The target is a NUDIX domain-containing protein from Devosiaceae, possibly a single domain of a longer chain. The site centres on a β-strand, flanked by the end of a helix and a neighbouring loop, and the binder is a 93-residue minibinder. All structures and outcomes here are model predictions, so experiments might show something different.

Target sequence: MISVDMAGGRFNFRVAGIAVRAGHVLVHRAHWDSHWSLPGGRIELGEESAVALAREIEEELGVTAQVGSLRFVMENFFVDRGRRFHEIGFYYDVTLPDRFPFREDGGVCHFCEDGDARLEFKWVPMASASLDAINFQPARLRGRMGELGAPVHIAHDERAS

Starting binder: DDDDIDGDDFVYQQFRVQVLDADDDPDTGKKTMIFRVEKLTGEAFTDADLNTVASVVRRKFRREFPGVRGFIHVFPDPAGNPPNILMVVVEAN

In silico complex, binder last:
Amino acid sequence: MISVDMAGGRFNFRVAGIAVRAGHVLVHRAHWDSHWSLPGGRIELGEESAVALAREIEEELGVTAQVGSLRFVMENFFVDRGRRFHEIGFYYDVTLPDRFPFREDGGVCHFCEDGDARLEFKWVPMASASLDAINFQPARLRGRMGELGAPVHIAHDERAS
Amino acid sequence: DDDDIDGDDFVYQQFRVQVLDADDDPDTGKKTMIFRVEKLTGEAFTDADLNTVASVVRRKFRREFPGVRGFIHVFPDPAGNPPNILMVVVEAN
Repeated sequence: MISVDMAGGRFNFRVAGIAVRAGHVLVHRAHWDSHWSLPGGRIELGEESAVALAREIEEELGVTAQVGSLRFVMENFFVDRGRRFHEIGFYYDVTLPDRFPFREDGGVCHFCEDGDARLEFKWVPMASASLDAINFQPARLRGRMGELGAPVHIAHDERAS
Repeated sequence: DDDDIDGDDFVYQQFRVQVLDADDDPDTGKKTMIFRVEKLTGEAFTDADLNTVASVVRRKFRREFPGVRGFIHVFPDPAGNPPNILMVVVEAN
């Protein structure tokens, strides 16, 4: 995992996937979290980010996904449990096989375990209001995941409050 | 112990859980259990309900296949999609 302690904080480099089906995006959370986010995870040193994303999706969803275009590059500056973070995130389009569950009622459709965490997955409408209702993170992507074109850079400093 | 989940058709809290299939494919090593889960109130499953269901099916899977962690897939009931019935598949390699 590319996650490094430095004087004054921690640097992370991570990857996440935007999987879309029927106007819905796949989101996940650990059972103890209060917010939902995109599936993804850690990039290993020397590993291309798209390869890391495919690996993480197989590990969490149990299916082989097609990783498509890079959509967003995020710089995120935040504090978590008293520790400062500087995070770079790559966000790719992802296509999941048809056999991966989809539920129109919006209930949890998939569970997996990651260490002590129980991960929950569900499909939610991509509209900003739906993402707001579940406290989707990163907030700057709410309502933008259907945009087309070249990758967009976004910088977000959560420390300035 | 796990007496509250004995057998292939049991009730846990407000849920009837039926084990429809359990398979260990000798060619691929793939392990699968298929469950039909009914919420006896007739109401739709909440997220809290689904977490309880996940816990129960996970416990059954671990009894059948000790030491193996599975993915839990939750599907609508193929026989008409009533809101209080789900098909749950647990599988691992």

The binder's strand 4 pairs with the target strand that runs from Cys109 to Asp114, while its helix 1 lies over the target's Phe111 and Glu113. Each candidate is built on the baseline, the best design up to that point, and compared with it.

## Candidate 1: P76V

The binder's Pro76, in strand 4, only grazes the target's Phe102 and Arg103. With P76V, the model predicts improved binding, and this becomes the baseline.

Val76 makes a backbone hydrogen bond with the target's Cys109 and rests against Cys109 and Phe111. The pose shifts, and the binder's Ile72 now pairs with the target's Glu113. Proline has no amide hydrogen to donate, so valine probably helps by extending the strand pairing.

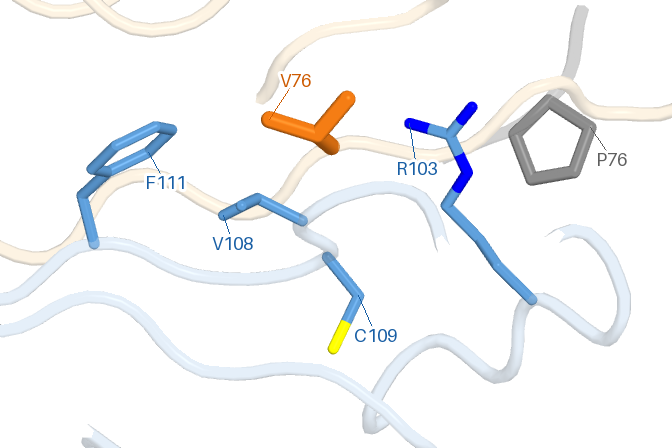
P76V near the target's Arg103, Cys109 and Phe111, with the old binder laid onto the new pose, the old side chain gray, the new one orange and target residues blue. These views use one predicted model apiece and draw its polar contacts as dashes; a bond that most other predictions lack is treated as absent in the text.

## Candidate 2: S55D, F71A and N81D

The binder's Ser55 (helix 1) and Asn81 (a loop) have no lasting target contact, while Phe71, just before strand 4, lies against the target's Glu59, Cys112 and Asp114. Predicted affinity after these substitutions stands above the baseline's, and all three are carried forward.

Ala71 touches only Asp114, and neither new aspartate finds a steady partner. Removing a large ring from an acidic spot may help, though its effect is not isolated here.

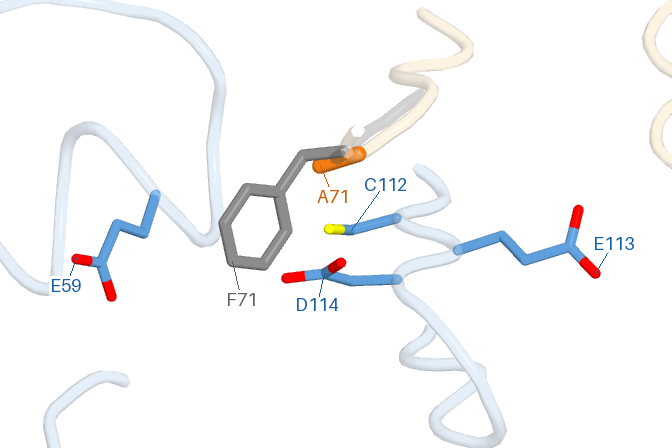
F71A beside the target's Glu59, Cys112, Glu113 and Asp114.

## Candidate 3: R58S, H73R and F75L

The binder's Arg58, in helix 1, forms a salt bridge with the target's Glu113. In strand 4, His73 nestles among the target's Glu60, Leu61, Gly62, His110 and Cys112, hydrogen bonding to His110 and the helix-end backbone. Phe75 covers the target's Gly62, Val63, Phe100, Pro101 and His110. This variant is predicted to lose a great deal of affinity and is set aside.

Ser58 still hydrogen bonds to Glu113, but Arg73 loses the bond to His110, and Leu75 reaches only His110. The salt bridge from the binder's Glu91 to the target's Arg99 also goes. Losing two well-fitted rings is a plausible cause, but no one substitution can be blamed.

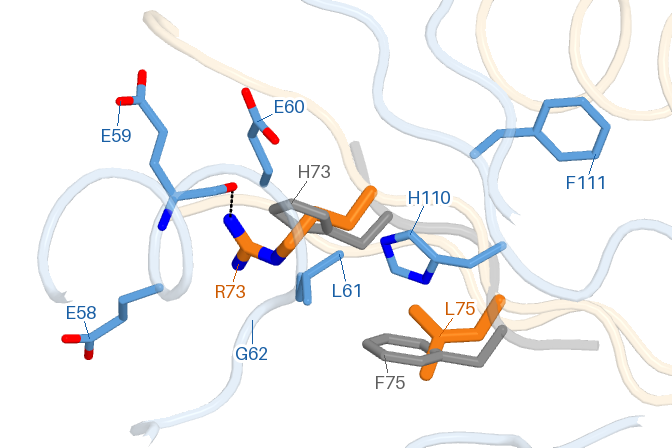
H73R and F75L near the target's Glu59, Glu60, Leu61, Gly62 and His110.

## Candidate 4: D47Y and L86V

The binder's Asp47, in helix 1, skims the target's Gly107 and Val108, and Leu86, in strand 5, is only just within reach of the target's Arg103. In summary, the pair is a predicted setback, and the baseline stays.

Tyr47 hydrogen bonds to the target's Arg29 and Glu120 and leans on Val108, while Val86 remains marginal. These added contacts do not explain the loss.

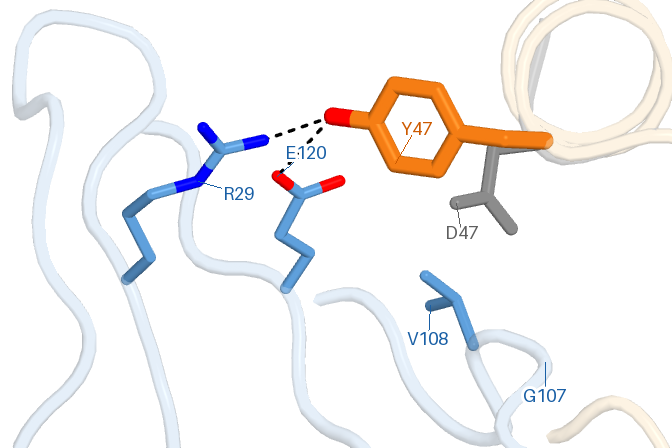
D47Y with the target's Arg29, Gly107, Val108 and Glu120.

## Candidate 5: A71Y

The binder's Ala71 sits against the target's Asp114. Set against the baseline, A71Y is expected to bind more weakly, so alanine stays.

Tyr71 recovers the contacts phenylalanine had with the target's Glu59 and Cys112, and the binder's Asp55 gains a salt bridge to the target's Arg118. An aromatic ring here may cost more by shielding carboxylates from water than it earns in contact, which would also fit candidate 2.

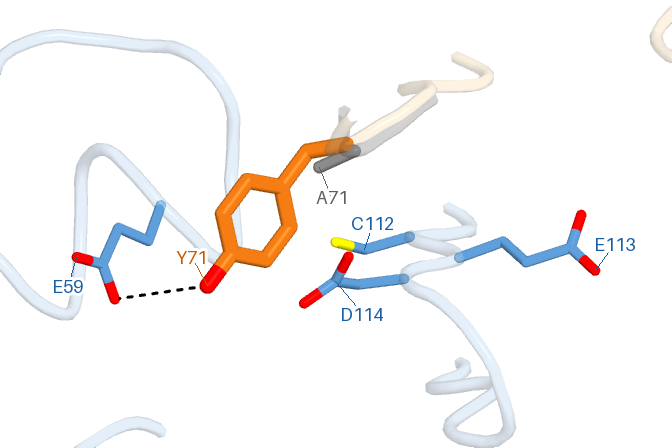
A71Y beside the target's Glu59, Cys112, Glu113 and Asp114.

## Candidate 6: V74P and V76P

The binder's Val74 and Val76 make backbone hydrogen bonds along the target's Cys109 to Phe111, and both side chains touch Phe111. For the double proline, the model reports severely impaired binding, and it is dropped.

The binder can no longer be placed reliably. Prolines remove backbone donors and distort strands, so the pairing probably fails. The starting design docked with Pro76, which points to Pro74 or the combination.

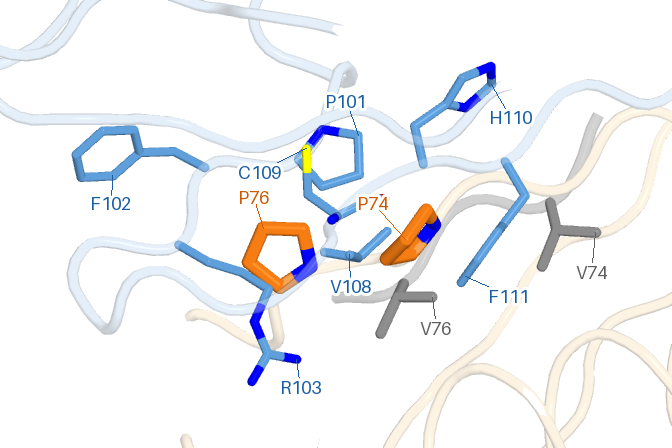
V74P and V76P laid onto the earlier design's pose, near the target's Arg103, Cys109, His110 and Phe111.

## Candidate 7: R58I and D77Y

The binder's Arg58 forms its salt bridge with the target's Glu113, while Asp77, in strand 4, brushes the target's Pro101 and Arg103. Computed affinity after both substitutions stands above the baseline's, and this design takes over.

Ile58 still rests on Glu113, and Tyr77 lies against Pro101 and hydrogen bonds to the backbone of the target's Arg99. The binder's Arg62 loses its own bridge to Glu113, but its Asn51 and Asp55 now engage the target's Arg118. Removing a positive charge near Arg118 may let helix 1 settle, although either substitution could be responsible.

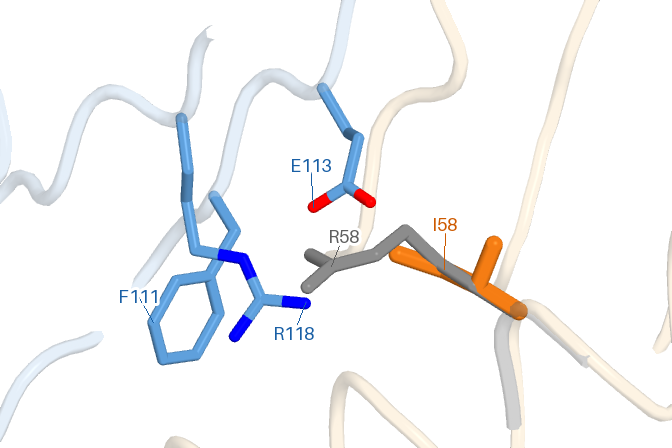
R58I near the target's Phe111, Glu113 and Arg118.

## Candidate 8: R62K, A71P and Y77E

The binder's Arg62, in helix 1, now hardly reaches the target's Glu113; Ala71 touches Asp114, and Tyr77 engages Arg99 and Pro101. This variant is predicted to keep roughly the baseline's affinity and is not adopted.

Lys62 forms a salt bridge with Glu113, Pro71 keeps the Asp114 contact, and Glu77 gives up the tyrosine's interactions. Either gains and losses cancel, or none matters much.

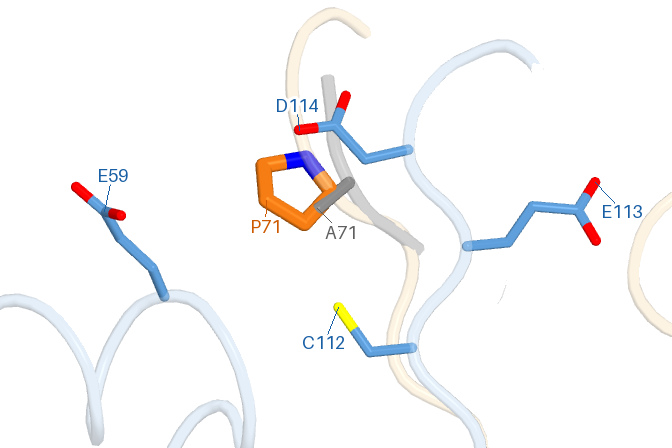
A71P beside the target's Glu59, Cys112, Glu113 and Asp114.

## Candidate 9: L86F

The binder's Leu86 has only a glancing contact with the target's Arg103. L86F amounts to a neutral change in the model, so leucine stays.

Phe86 does lie against Arg103, but the binder's Val76 loses its contact with that residue, so this may simply be a trade.

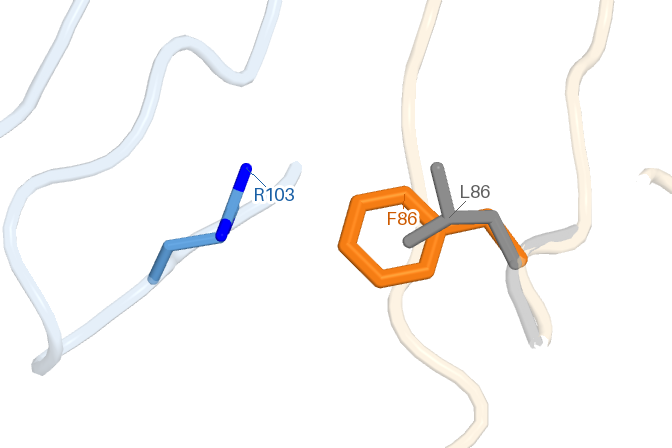
L86F next to the target's Arg103.

## Candidate 10: I72V

The binder's Ile72, in strand 4, pairs through its backbone with the target's Glu113. I72V and the baseline are expected to bind about equally, and isoleucine is retained.

Val72 keeps the pairing, probably because it needs only the backbone and both β-branched residues suit a strand.

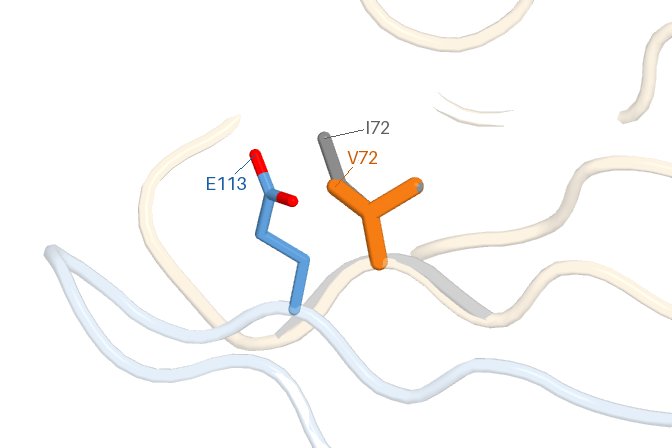
I72V opposite the target's Glu113.

## Candidate 11: V74I

The binder's Val74 hydrogen bonds through its backbone to the target's His110 and Phe111, and touches the Phe111 side chain. With V74I, the model shows essentially unaltered binding, so the baseline holds.

Ile74 preserves these interactions, while the binder's Leu50 loses touch with the target's Gly107. The extra carbon seems to fit without adding anything useful.

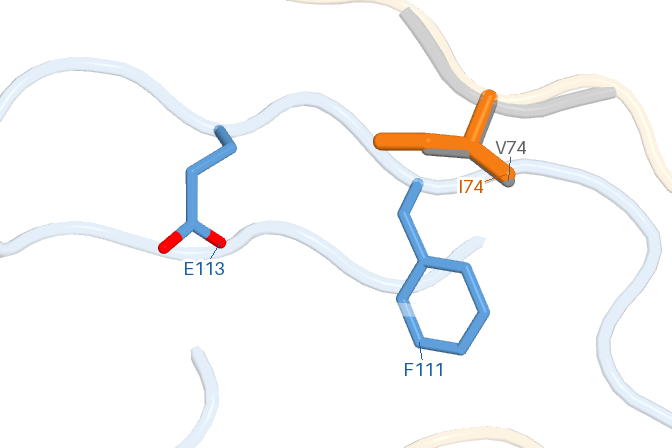
V74I near the target's Phe111 and Glu113.

## Candidate 12: D55N

The binder's Asp55 makes a salt bridge with the target's Arg118. Predicted affinity after D55N is about level with the baseline's, and aspartate stays.

Asn55 hydrogen bonds to the same arginine, suggesting that the charge itself contributes little.

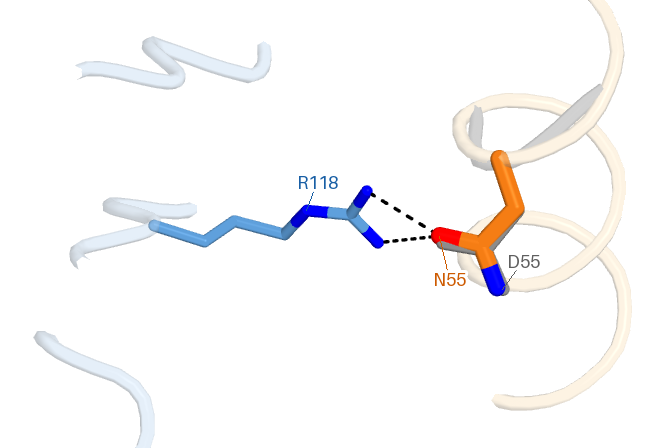
D55N facing the target's Arg118.

## Candidate 13: E91F

The binder's Glu91, in strand 5, forms a salt bridge with the target's Arg99. The E91F variant is predicted to lose affinity sharply and is discarded.

Phe91 ends up against the target's Glu113 instead, and the hydrogen bond from the binder's Val74 to the target's His110 disappears. Such a change of partner suggests that the binder has moved, and that Glu91 helps to orient it.

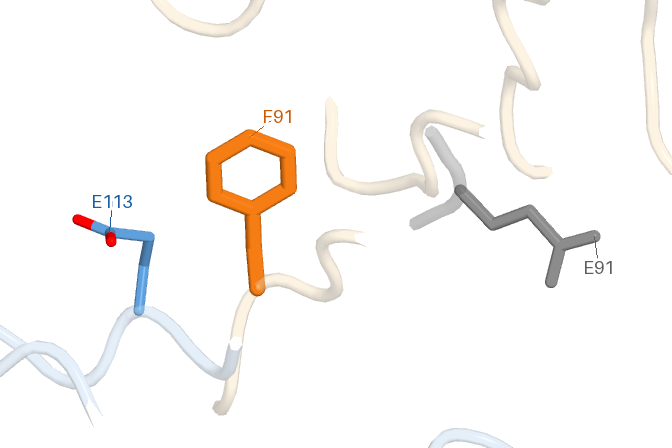
E91F near the target's Glu113, with the old binder laid onto the new pose.

## Candidate 14: K30F and V76I

The binder's Lys30, in strand 3, sits near the like-charged Arg99 of the target. Val76 pairs with the target's Cys109 and touches Arg103 and Phe111. Together, the substitutions are a large predicted setback, and neither is kept.

The binder docks differently, with Phe30 on the target's Gly62 and Ile76 lacking any stable contact. Isoleucine may crowd the strand, or the new ring may favor another pose; this candidate cannot separate the two.

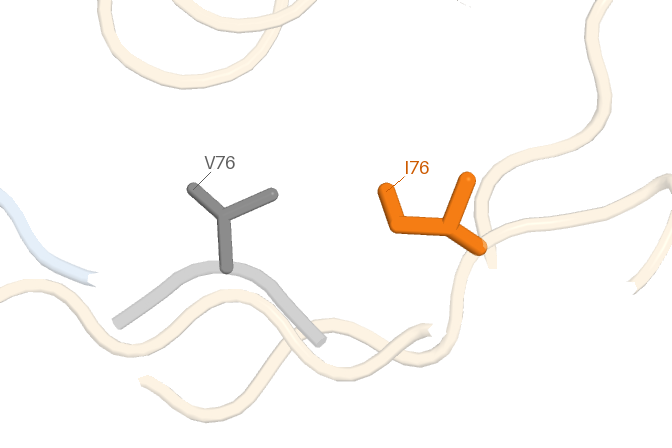
V76I with the old binder laid onto the new pose and no target residue close enough to draw.

## Candidate 15: A71G

The binder's Ala71 offers its methyl group to the target's Asp114. A71G is expected to bind much like the baseline, which stays.

Gly71 only skirts the target's Glu113 and Asp114, so the methyl contact appears dispensable.

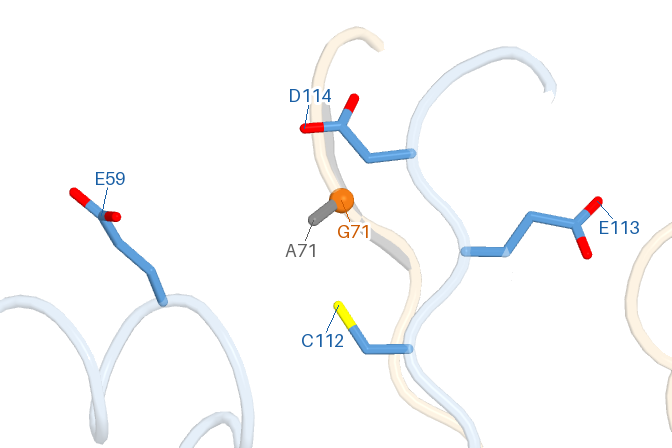
A71G beside the target's Glu59, Cys112, Glu113 and Asp114.

## Candidate 16: N51Q, A71E and Y77H

The binder's Asn51, in helix 1, touches the target's Phe111 and hydrogen bonds to Arg118; Ala71 meets Asp114, and Tyr77 meets Arg99 and Pro101. The model finds binding little changed by these substitutions, and they are not carried forward.

Gln51 adds a hydrogen bond to the target's Glu120, and His77 keeps only the Pro101 contact. Glu71 touches the target's Cys112 and Asp114 but puts like charge near Glu59 and Asp114. These effects may be small or may offset one another.

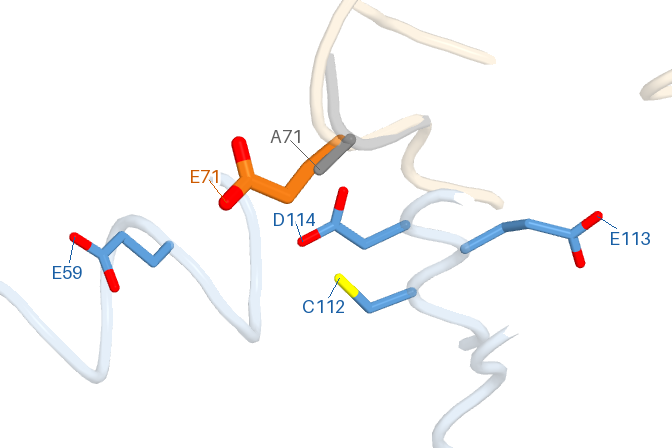
A71E beside the target's Glu59, Cys112, Glu113 and Asp114.

## What the target wants

The best design is candidate 7, carrying S55D, R58I, F71A, P76V, D77Y and N81D. It is predicted to bind far better than the start, with a confidently modelled interface.

Final binder: DDDDIDGDDFVYQQFRVQVLDADDDPDTGKKTMIFRVEKLTGEAFTDADLNTVADVVIRKFRREFPGVRGAIHVFVYPAGDPPNILMVVVEAN

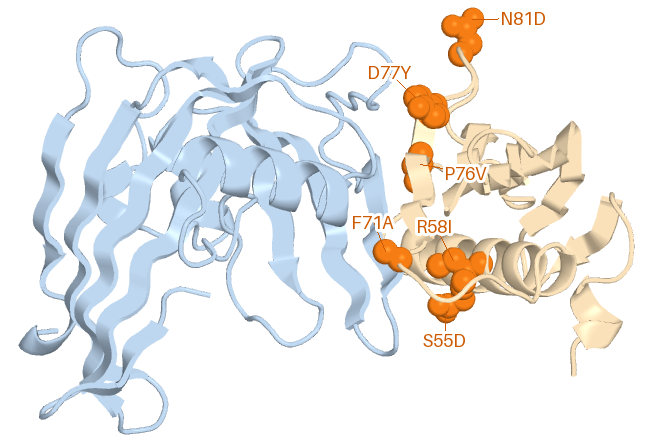
The whole final complex, with the target pale blue, the binder pale orange and side chains that differ from the start as orange spheres.

Above all, the predictions favor an unbroken binder strand from position 72 to 76, paired with the target's Cys109 to Glu113. Valine or isoleucine serves at 72 and 74, and valine is the best-supported choice at 76. The binder's His73 and Phe75 fit between the target's helix end, His110 and Pro101, and are worth keeping, though neither was changed alone. The binder's Glu91, opposite the target's Arg99, also appears important.

In helix 1, the favored design covers the target's Phe111 with Leu50 and Ala54, places Ile58 on Glu113, and offers Arg118 polar partners at 51 and 55, where a charge seems optional. Binder position 77 appears tolerant, and position 71 does well with alanine or glycine. The predictions argue against an aromatic ring at 71, phenylalanine at 91 and prolines in the paired strand, and extra contacts alone are no sign of tighter predicted binding.